# Fitting a helical minibinder to the GINS protein PSF3

The target was the DNA replication complex GINS protein PSF3 from Hamiltosporidium, possibly a single domain of it.

Target sequence: MEFYDLNLILAEETKVTVKFNHDVDFFGFYFAENLSYIPKNHSVKVPFFMVDFLLENEHCILVDDFVEENTKNNLMAKPSLVNLSENYFNFYYFGIIISKYLNIKDFLFEVFCERTSDFCNELFTDKLTDDNYLLMDINEKRIMFFSAFILEKYRRFLRL

Starting binder: SSYERRRARERREIIPQLKEVVEKLEATDKAEALSNFIQFVKLGIPFLKAGDEDSDELIDVAMIVVSLIQALQ

The predicted pose of the binder on its target:
Amino acid sequence: MEFYDLNLILAEETKVTVKFNHDVDFFGFYFAENLSYIPKNHSVKVPFFMVDFLLENEHCILVDDFVEENTKNNLMAKPSLVNLSENYFNFYYFGIIISKYLNIKDFLFEVFCERTSDFCNELFTDKLTDDNYLLMDINEKRIMFFSAFILEKYRRFLRL
Amino acid sequence: SSYERRRARERREIIPQLKEVVEKLEATDKAEALSNFIQFVKLGIPFLKAGDEDSDELIDVAMIVVSLIQALQ
Repeated sequence: MEFYDLNLILAEETKVTVKFNHDVDFFGFYFAENLSYIPKNHSVKVPFFMVDFLLENEHCILVDDFVEENTKNNLMAKPSLVNLSENYFNFYYFGIIISKYLNIKDFLFEVFCERTSDFCNELFTDKLTDDNYLLMDINEKRIMFFSAFILEKYRRFLRL
Repeated sequence: SSYERRRARERREIIPQLKEVVEKLEATDKAEALSNFIQFVKLGIPFLKAGDEDSDELIDVAMIVVSLIQALQ
């Protein structure tokens, strides 16, 4: 089921910066078409799916952090107030796929729990607004839109 | 018709459970909010199907919610 999820597929196309642990001869051509050779420790920015196997087998390492340091600090302090829509469009799926290589799964879970609980509380107290949706990543938007639709249909059913 | 009776029976079984979880979510008890919300989403699918609000798009969203929670645990 998750294999065919469009958002998971889009997350695997996210570009990541990696450094190779070895000089790369023929494979340099494969990753960077205008380079036939990639020296050890040279950084390249490539879609995640192209380097997943190499990261798994420790032939390269991730250079970039999962989130910018300031954003990370804000997510740890006041997770529900952080705007994920601009720079972290697919925050949770990208976080899930790179959690194989970064120790961030507890961080992701805590952020998801706090934000979802707060947005949920806003929904069921009729306080969820467009301003709240502007803070959400694509997955949160879809979840909350679906939930709002269910709630509307349920309340309408009761009035009949 | 037997189809309409089955749909009505399915909805009658879902409504009490959905009512209970909505009342808990409306009470703003943050301690159980996520678990109650997950149950709300899970009950919402058969509720919509019983009301002929059948959409592949709605099923896809529900699967995303369940899959995301499973992957993060």

The 73-residue binder began with all three helices against a largely hydrophobic surface. Helix 1 rested on target Phe124, Tyr154 and Phe157. Helix 2 laid Phe37, Phe40, Phe47 and Leu48 across the target helices bearing Cys120 and Ile150, while helix 3 reached from target Phe146 to Phe109. Binder Glu26, Lys30 and Glu53 added salt bridges.

All structures and effects described here come from computation and, however plausible, have not been checked by experiment. Each round altered the parent, the best design up to that point.

## Round 1: E26L and A62I

With E26L and A62I, computed binding went down sharply. In helix 1, Glu26 had touched target Phe124 and paired with Arg155, a salt bridge that leucine cannot make. Ala62, in helix 3, had no stable contact. The variant could not be placed reliably on the target, so neither substitution could be singled out, and the parent was kept.

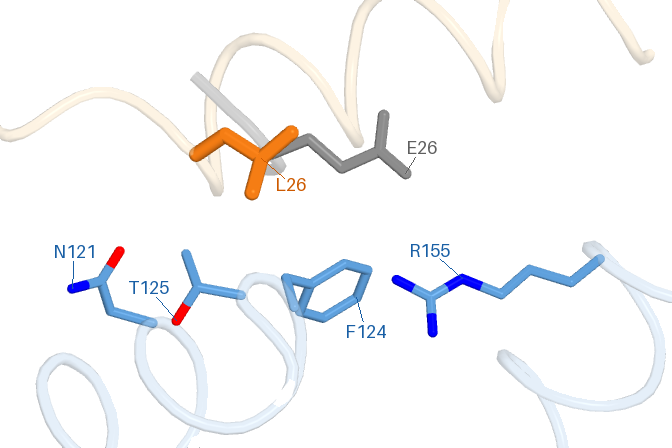
E26L near target Phe124 and Arg155, with the old side chain in gray, the new in orange and target residues in blue. These views use one predicted model apiece and draw its polar contacts as dashes; the discussion ignores those that don't recur across predictions.

## Round 2: M63K and L68F

M63K and L68F, both in helix 3, left predicted binding about level. Lys63 found target Phe3. Leu68 had touched target Tyr92 and Phe112, and the larger phenylalanine also reached Tyr93, Ile96, Asn139 and Ile143. Binder Ala71 and Leu72 lost contacts, however, which may have offset the gain. Neither substitution was retained.

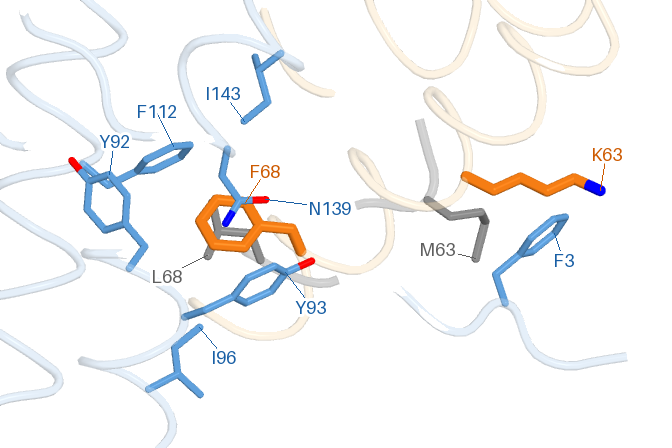
L68F and M63K with target Phe3, Tyr92, Tyr93, Ile96 and Phe112.

## Round 3: R11A, K30R and I69V

Combining R11A, K30R and I69V made little difference to the modelled interaction. Alanine gave up Arg11's contact with target Phe157, and valine lost Ile69's faint touch on Phe112. In the binder's loop, Arg30 preserved the positive charge and the salt bridges to target Glu114 and Asp118. The parent stood.

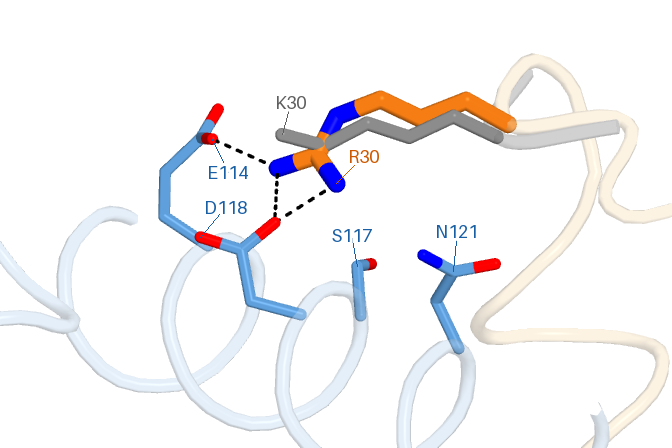
K30R beside target Glu114 and Asp118.

## Round 4: R11L and L48Q

The pair R11L and L48Q was predicted to diminish binding. Leu48 had nestled among target Phe146, Phe149, Ile150 and Lys153, whereas polar glutamine made no lasting contact. Leu11 missed target Phe157, and the binder shifted, loosening helix 1. Since losing Arg11 had been tolerated in round 3, L48Q was the likelier cause. Both were discarded.

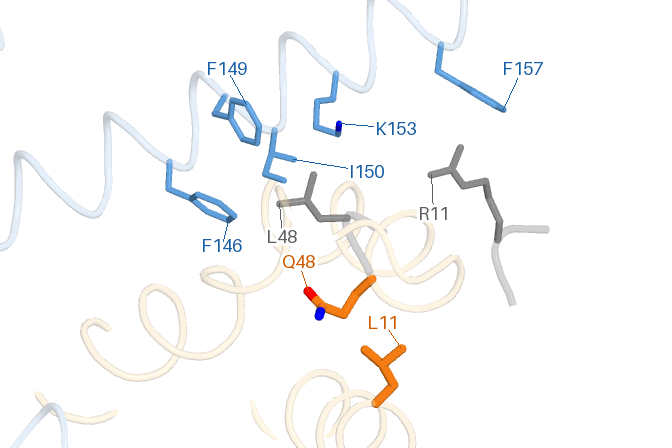
L48Q and R11L with target Phe146, Phe149, Ile150, Lys153 and Phe157.

## Round 5: F47K

F47K alone made the modelled interaction stronger. In helix 2, Phe47 had lain against target Lys153, Tyr154 and Phe157; lysine met Phe149 instead. The binder repositioned, with helix 1 releasing target Tyr154 and Phe157 while binder Lys30 gained Phe109 and a salt bridge to Glu110.

A flexible side chain with a charged tip may have suited this edge of the interface better than a rigid ring. Round 4 had produced a partly similar shift, so movement alone did not explain the gain. This variant became the parent.

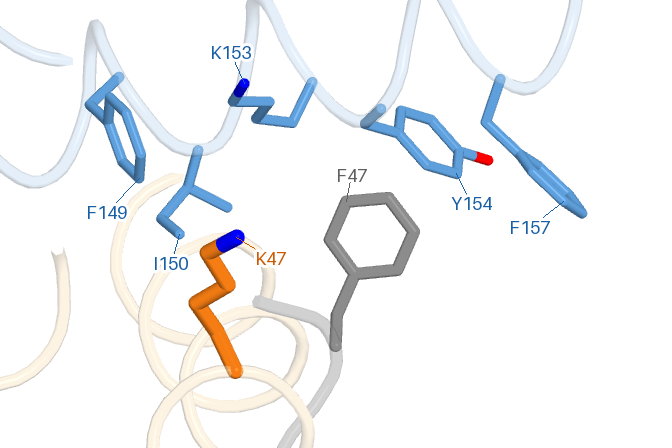
F47K among target Phe149, Lys153, Tyr154 and Phe157.

## Round 6: T28S and K49E

Computed binding went up with T28S and K49E. Neither loop position 28 nor position 49 in helix 2 held the target, before or after. Elsewhere, binder Lys47 gained target Ile150, Ile64 gained Tyr93 and Leu72 gained Lys105, while Leu25 left Phe109. Any benefit was presumably indirect, perhaps through loop shape or charge. Both were carried forward.

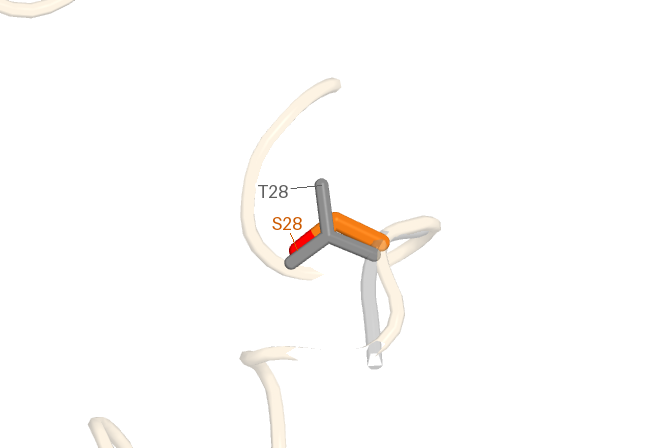
T28S, with no target residue near enough to be drawn.

## Round 7: F37L, I64P and L68F

Together, F37L, I64P and L68F were predicted to boost binding. Phe37 had touched target Thr116, Cys120 and Ile143, and the smaller leucine kept only Thr116. Pro64 retained target Arg142 and added Phe3, but left Tyr93, Asn139 and Ile143. Phe68 covered those vacated residues along with Tyr92, Ile96 and Phe112. The binder shifted again, bringing helix 1 to target Met1.

Because L68F had brought no net gain in round 2, its ring may have needed room made by the smaller residues at 37 and 64. No single substitution could be credited, and all three entered the parent.

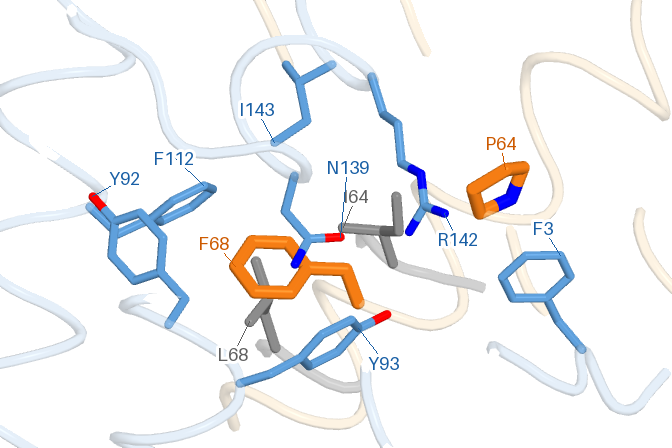
L68F and I64P with target Phe3, Tyr92, Tyr93, Phe112 and Arg142.

## Round 8: L25V and L58F

Predicted binding was weaker with L25V and L58F. Position 25 stayed clear of the target. In helix 3, Phe58 kept leucine's contacts with target Phe146 and Phe149 and added Ile150, while binder Phe40 lost Cys120. The ring may have disturbed its neighbors, or valine, a poorer helix former, may have unsettled helix 1. The pair was dropped.

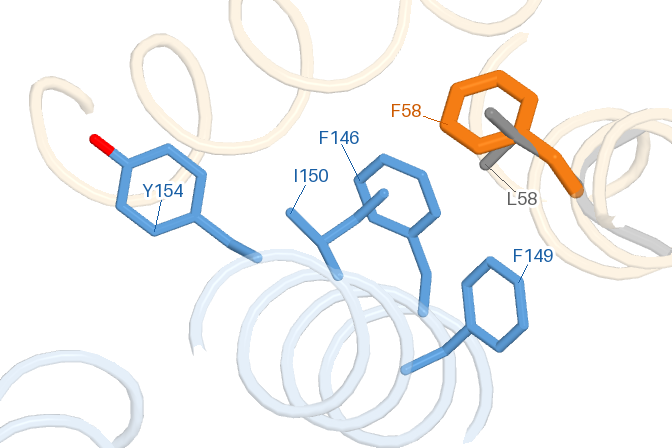
L58F near target Phe146, Phe149 and Ile150.

## Round 9: Q73V

Q73V left computed binding essentially unchanged. At the binder's C-terminus, valine reached target Phe109, which glutamine no longer held in this parent. A small hydrophobic contact at a chain end was apparently worth little, and Gln73 remained.

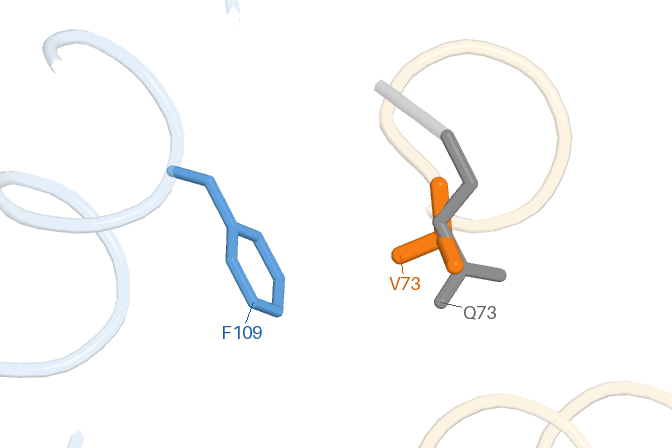
Q73V beside target Phe109.

## Round 10: Q17M and N36Y

After Q17M and N36Y, the modelled interaction was much as before. Methionine lost Gln17's hydrogen bond to the backbone of target Met1. In helix 2, tyrosine exchanged Asn36's hydrogen bond to target Asn121 for packing against Cys120, Asn121 and Phe124. The added surface may have balanced the lost bonds. Neither was adopted.

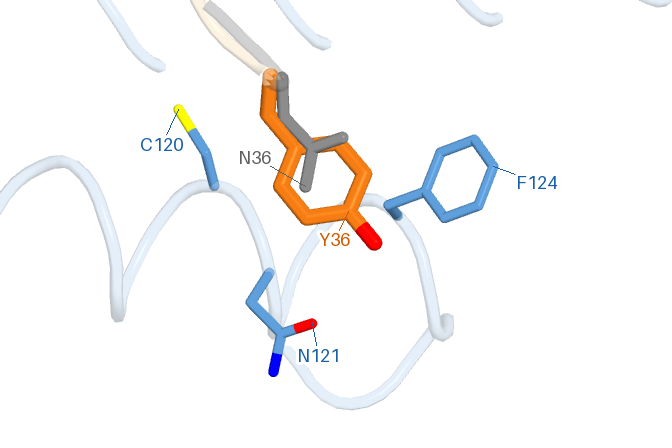
N36Y with target Cys120, Asn121 and Phe124.

## Round 11: L34M

L34M had no appreciable effect on predicted binding. Near the start of helix 2, methionine kept leucine's contacts with target Cys113 and Thr116 and extended to Phe112. The site seemed to accept either hydrophobic side chain, and Leu34 stayed.

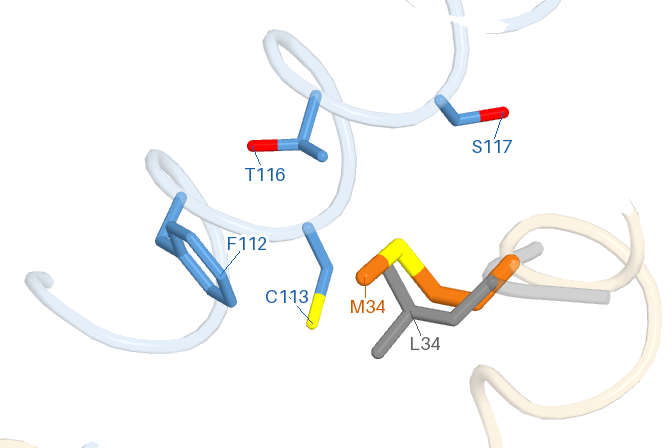
L34M against target Phe112, Cys113 and Thr116.

## Round 12: Q39Y and L58Y

With Q39Y and L58Y, computed binding held steady. Gln39 in helix 2 had only brushed target Leu158 and Arg159, whereas tyrosine met Phe124. Tyr58 left target Phe146, kept Phe149 and reached Ile150 and Lys153. An aromatic ring at 58 could therefore be accommodated, at least in this combination, but the parent was retained.

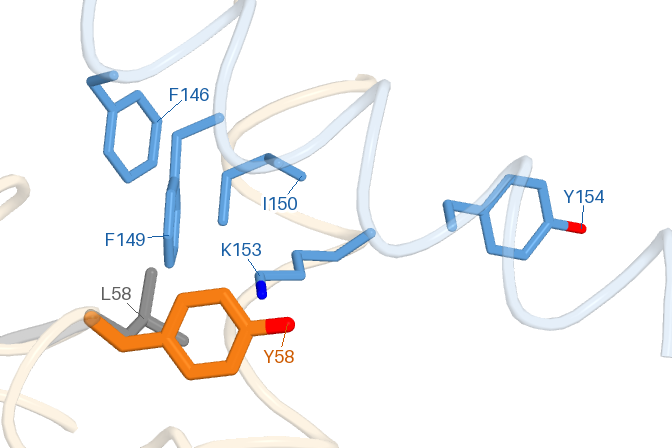
L58Y with target Phe146, Phe149, Ile150 and Lys153.

## Round 13: L37I and E57P

L37I and E57P made the modelled interaction far weaker. Residue 37 moved from target Thr116 to Cys120, and Pro57 added Ile150 to glutamate's contact with Phe149. The binder shifted and helix 1 lost its contacts with target Met1. Proline may have distorted helix 3, or isoleucine's branching near the backbone may have fitted poorly. Both were rejected.

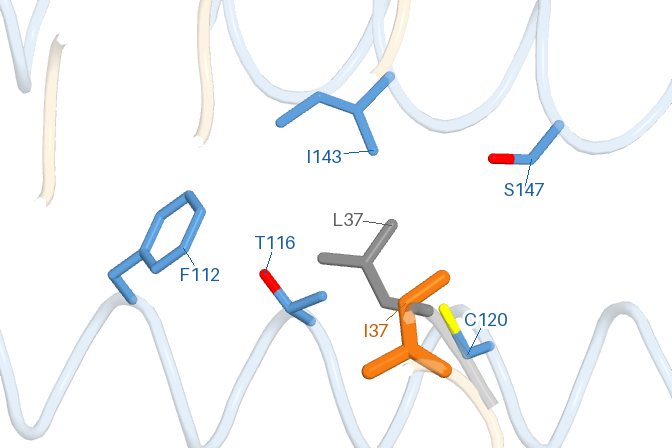
L37I near target Thr116 and Cys120.

## Round 14: I14Q, D54E and E57Q

Under I14Q, D54E and E57Q, computed binding went down steeply. Gln14 lost isoleucine's contact with target Met1, and binder Glu13 and Gln17 let go as well. Glu54 preserved the salt bridge to target Lys153, while Gln57 only grazed Phe149. Removing a hydrophobic residue from helix 1 or a negative charge near target Lys153 could have mattered, though the contacts hardly explained so large a fall. None was kept.

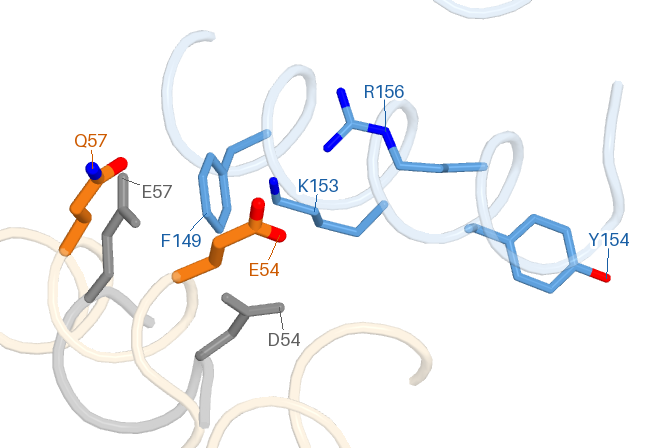
D54E and E57Q beside target Phe149 and Lys153.

## Round 15: L37M

L37M by itself was predicted to diminish binding. Methionine reached beyond target Thr116 to Cys120 and Ile143, much as the original phenylalanine had. Meanwhile binder Phe40 lost target Ile150, and Gln17 lost Met1. The longer side chain may have displaced its neighbors, suggesting that a compact fit mattered more here than reach. Leu37 was retained.

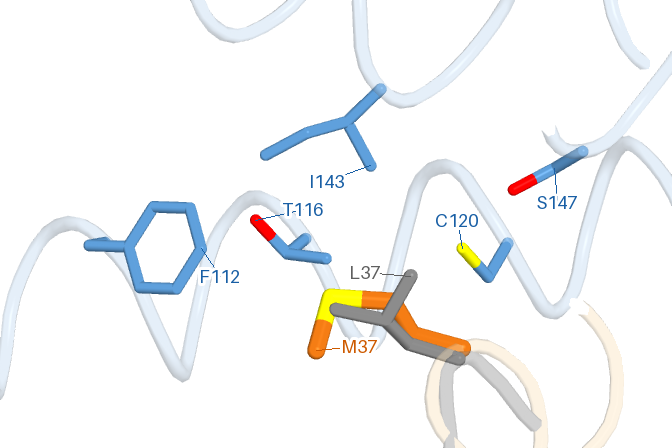
L37M among target Thr116, Cys120 and Ile143.

## Round 16: V61K

Predicted binding scarcely moved with V61K. Valine in helix 3 had touched target Phe145, Phe146 and Phe149, and lysine kept the latter two. Its hydrocarbon stem could plausibly lie along the rings with the charge facing water. Val61 stayed in the parent.

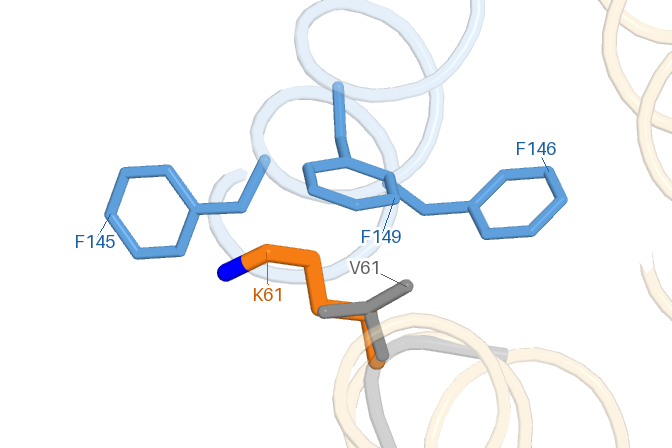
V61K against target Phe145, Phe146 and Phe149.

## Round 17: M63Q

M63Q neither strengthened nor weakened the modelled interaction appreciably. Glutamine kept methionine's contact with target Phe3 but lost Met1, as did binder Glu10, Glu13 and Gln17. This suggested that much of the grip on the target's N-terminus was dispensable. The substitution was not taken up.

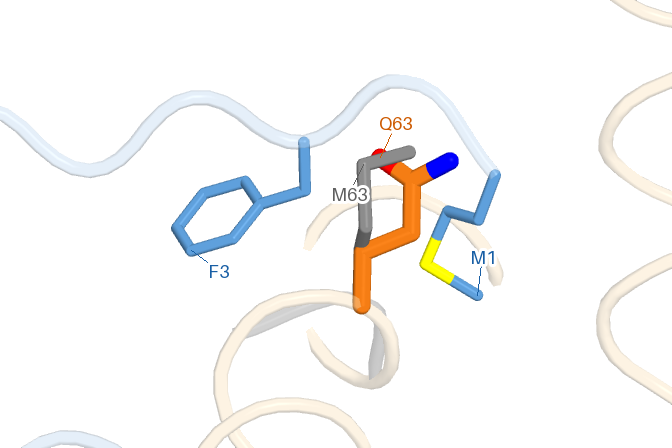
M63Q near target Met1 and Phe3.

## The resulting design

The best design came from round 7 and carried T28S, F37L, F47K, K49E, I64P and L68F. Its predicted binding was far stronger than that of the starting design, and its interface was modelled with confidence.

Final binder: SSYERRRARERREIIPQLKEVVEKLEASDKAEALSNLIQFVKLGIPKLEAGDEDSDELIDVAMPVVSFIQALQ

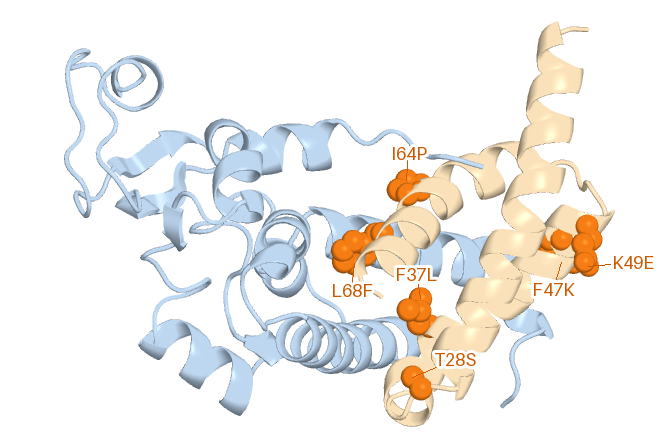
The whole final complex, with the target in pale blue, the binder in pale orange and side chains that differ from the start as orange spheres.

## What this target wants

The predictions favored a hydrophobic interface carried by helices 2 and 3. Binder Phe40 spanned the target surface around Cys120, Phe124 and Ile150, with Leu43 beside it. Val41, Leu58, Val61 and Val65 gathered around target Phe146. Phe68 filled the aromatic site around target Tyr92, Tyr93 and Phe112, with Leu72 alongside. Several of these positions were never varied, so their importance was inferred from contacts.

Aromatic bulk at 68 was favored in company with compact Leu37 and Pro64. At the margins, the model preferred lysine to phenylalanine at 47 and placed binder Lys30 against target Glu110 and Asp54 against target Lys153. Ser28 and Glu49 helped as a pair without holding the target, while positions 34, 61, 63 and 73 tolerated the alternatives tried.

The predictions argued against methionine at 37 and, less certainly because other substitutions came with them, against isoleucine at 37, glutamine at 14 or 48, and replacing Glu57. Extra contacts alone often brought no computed gain; the model appeared to favor side chains that fitted together with their neighbors.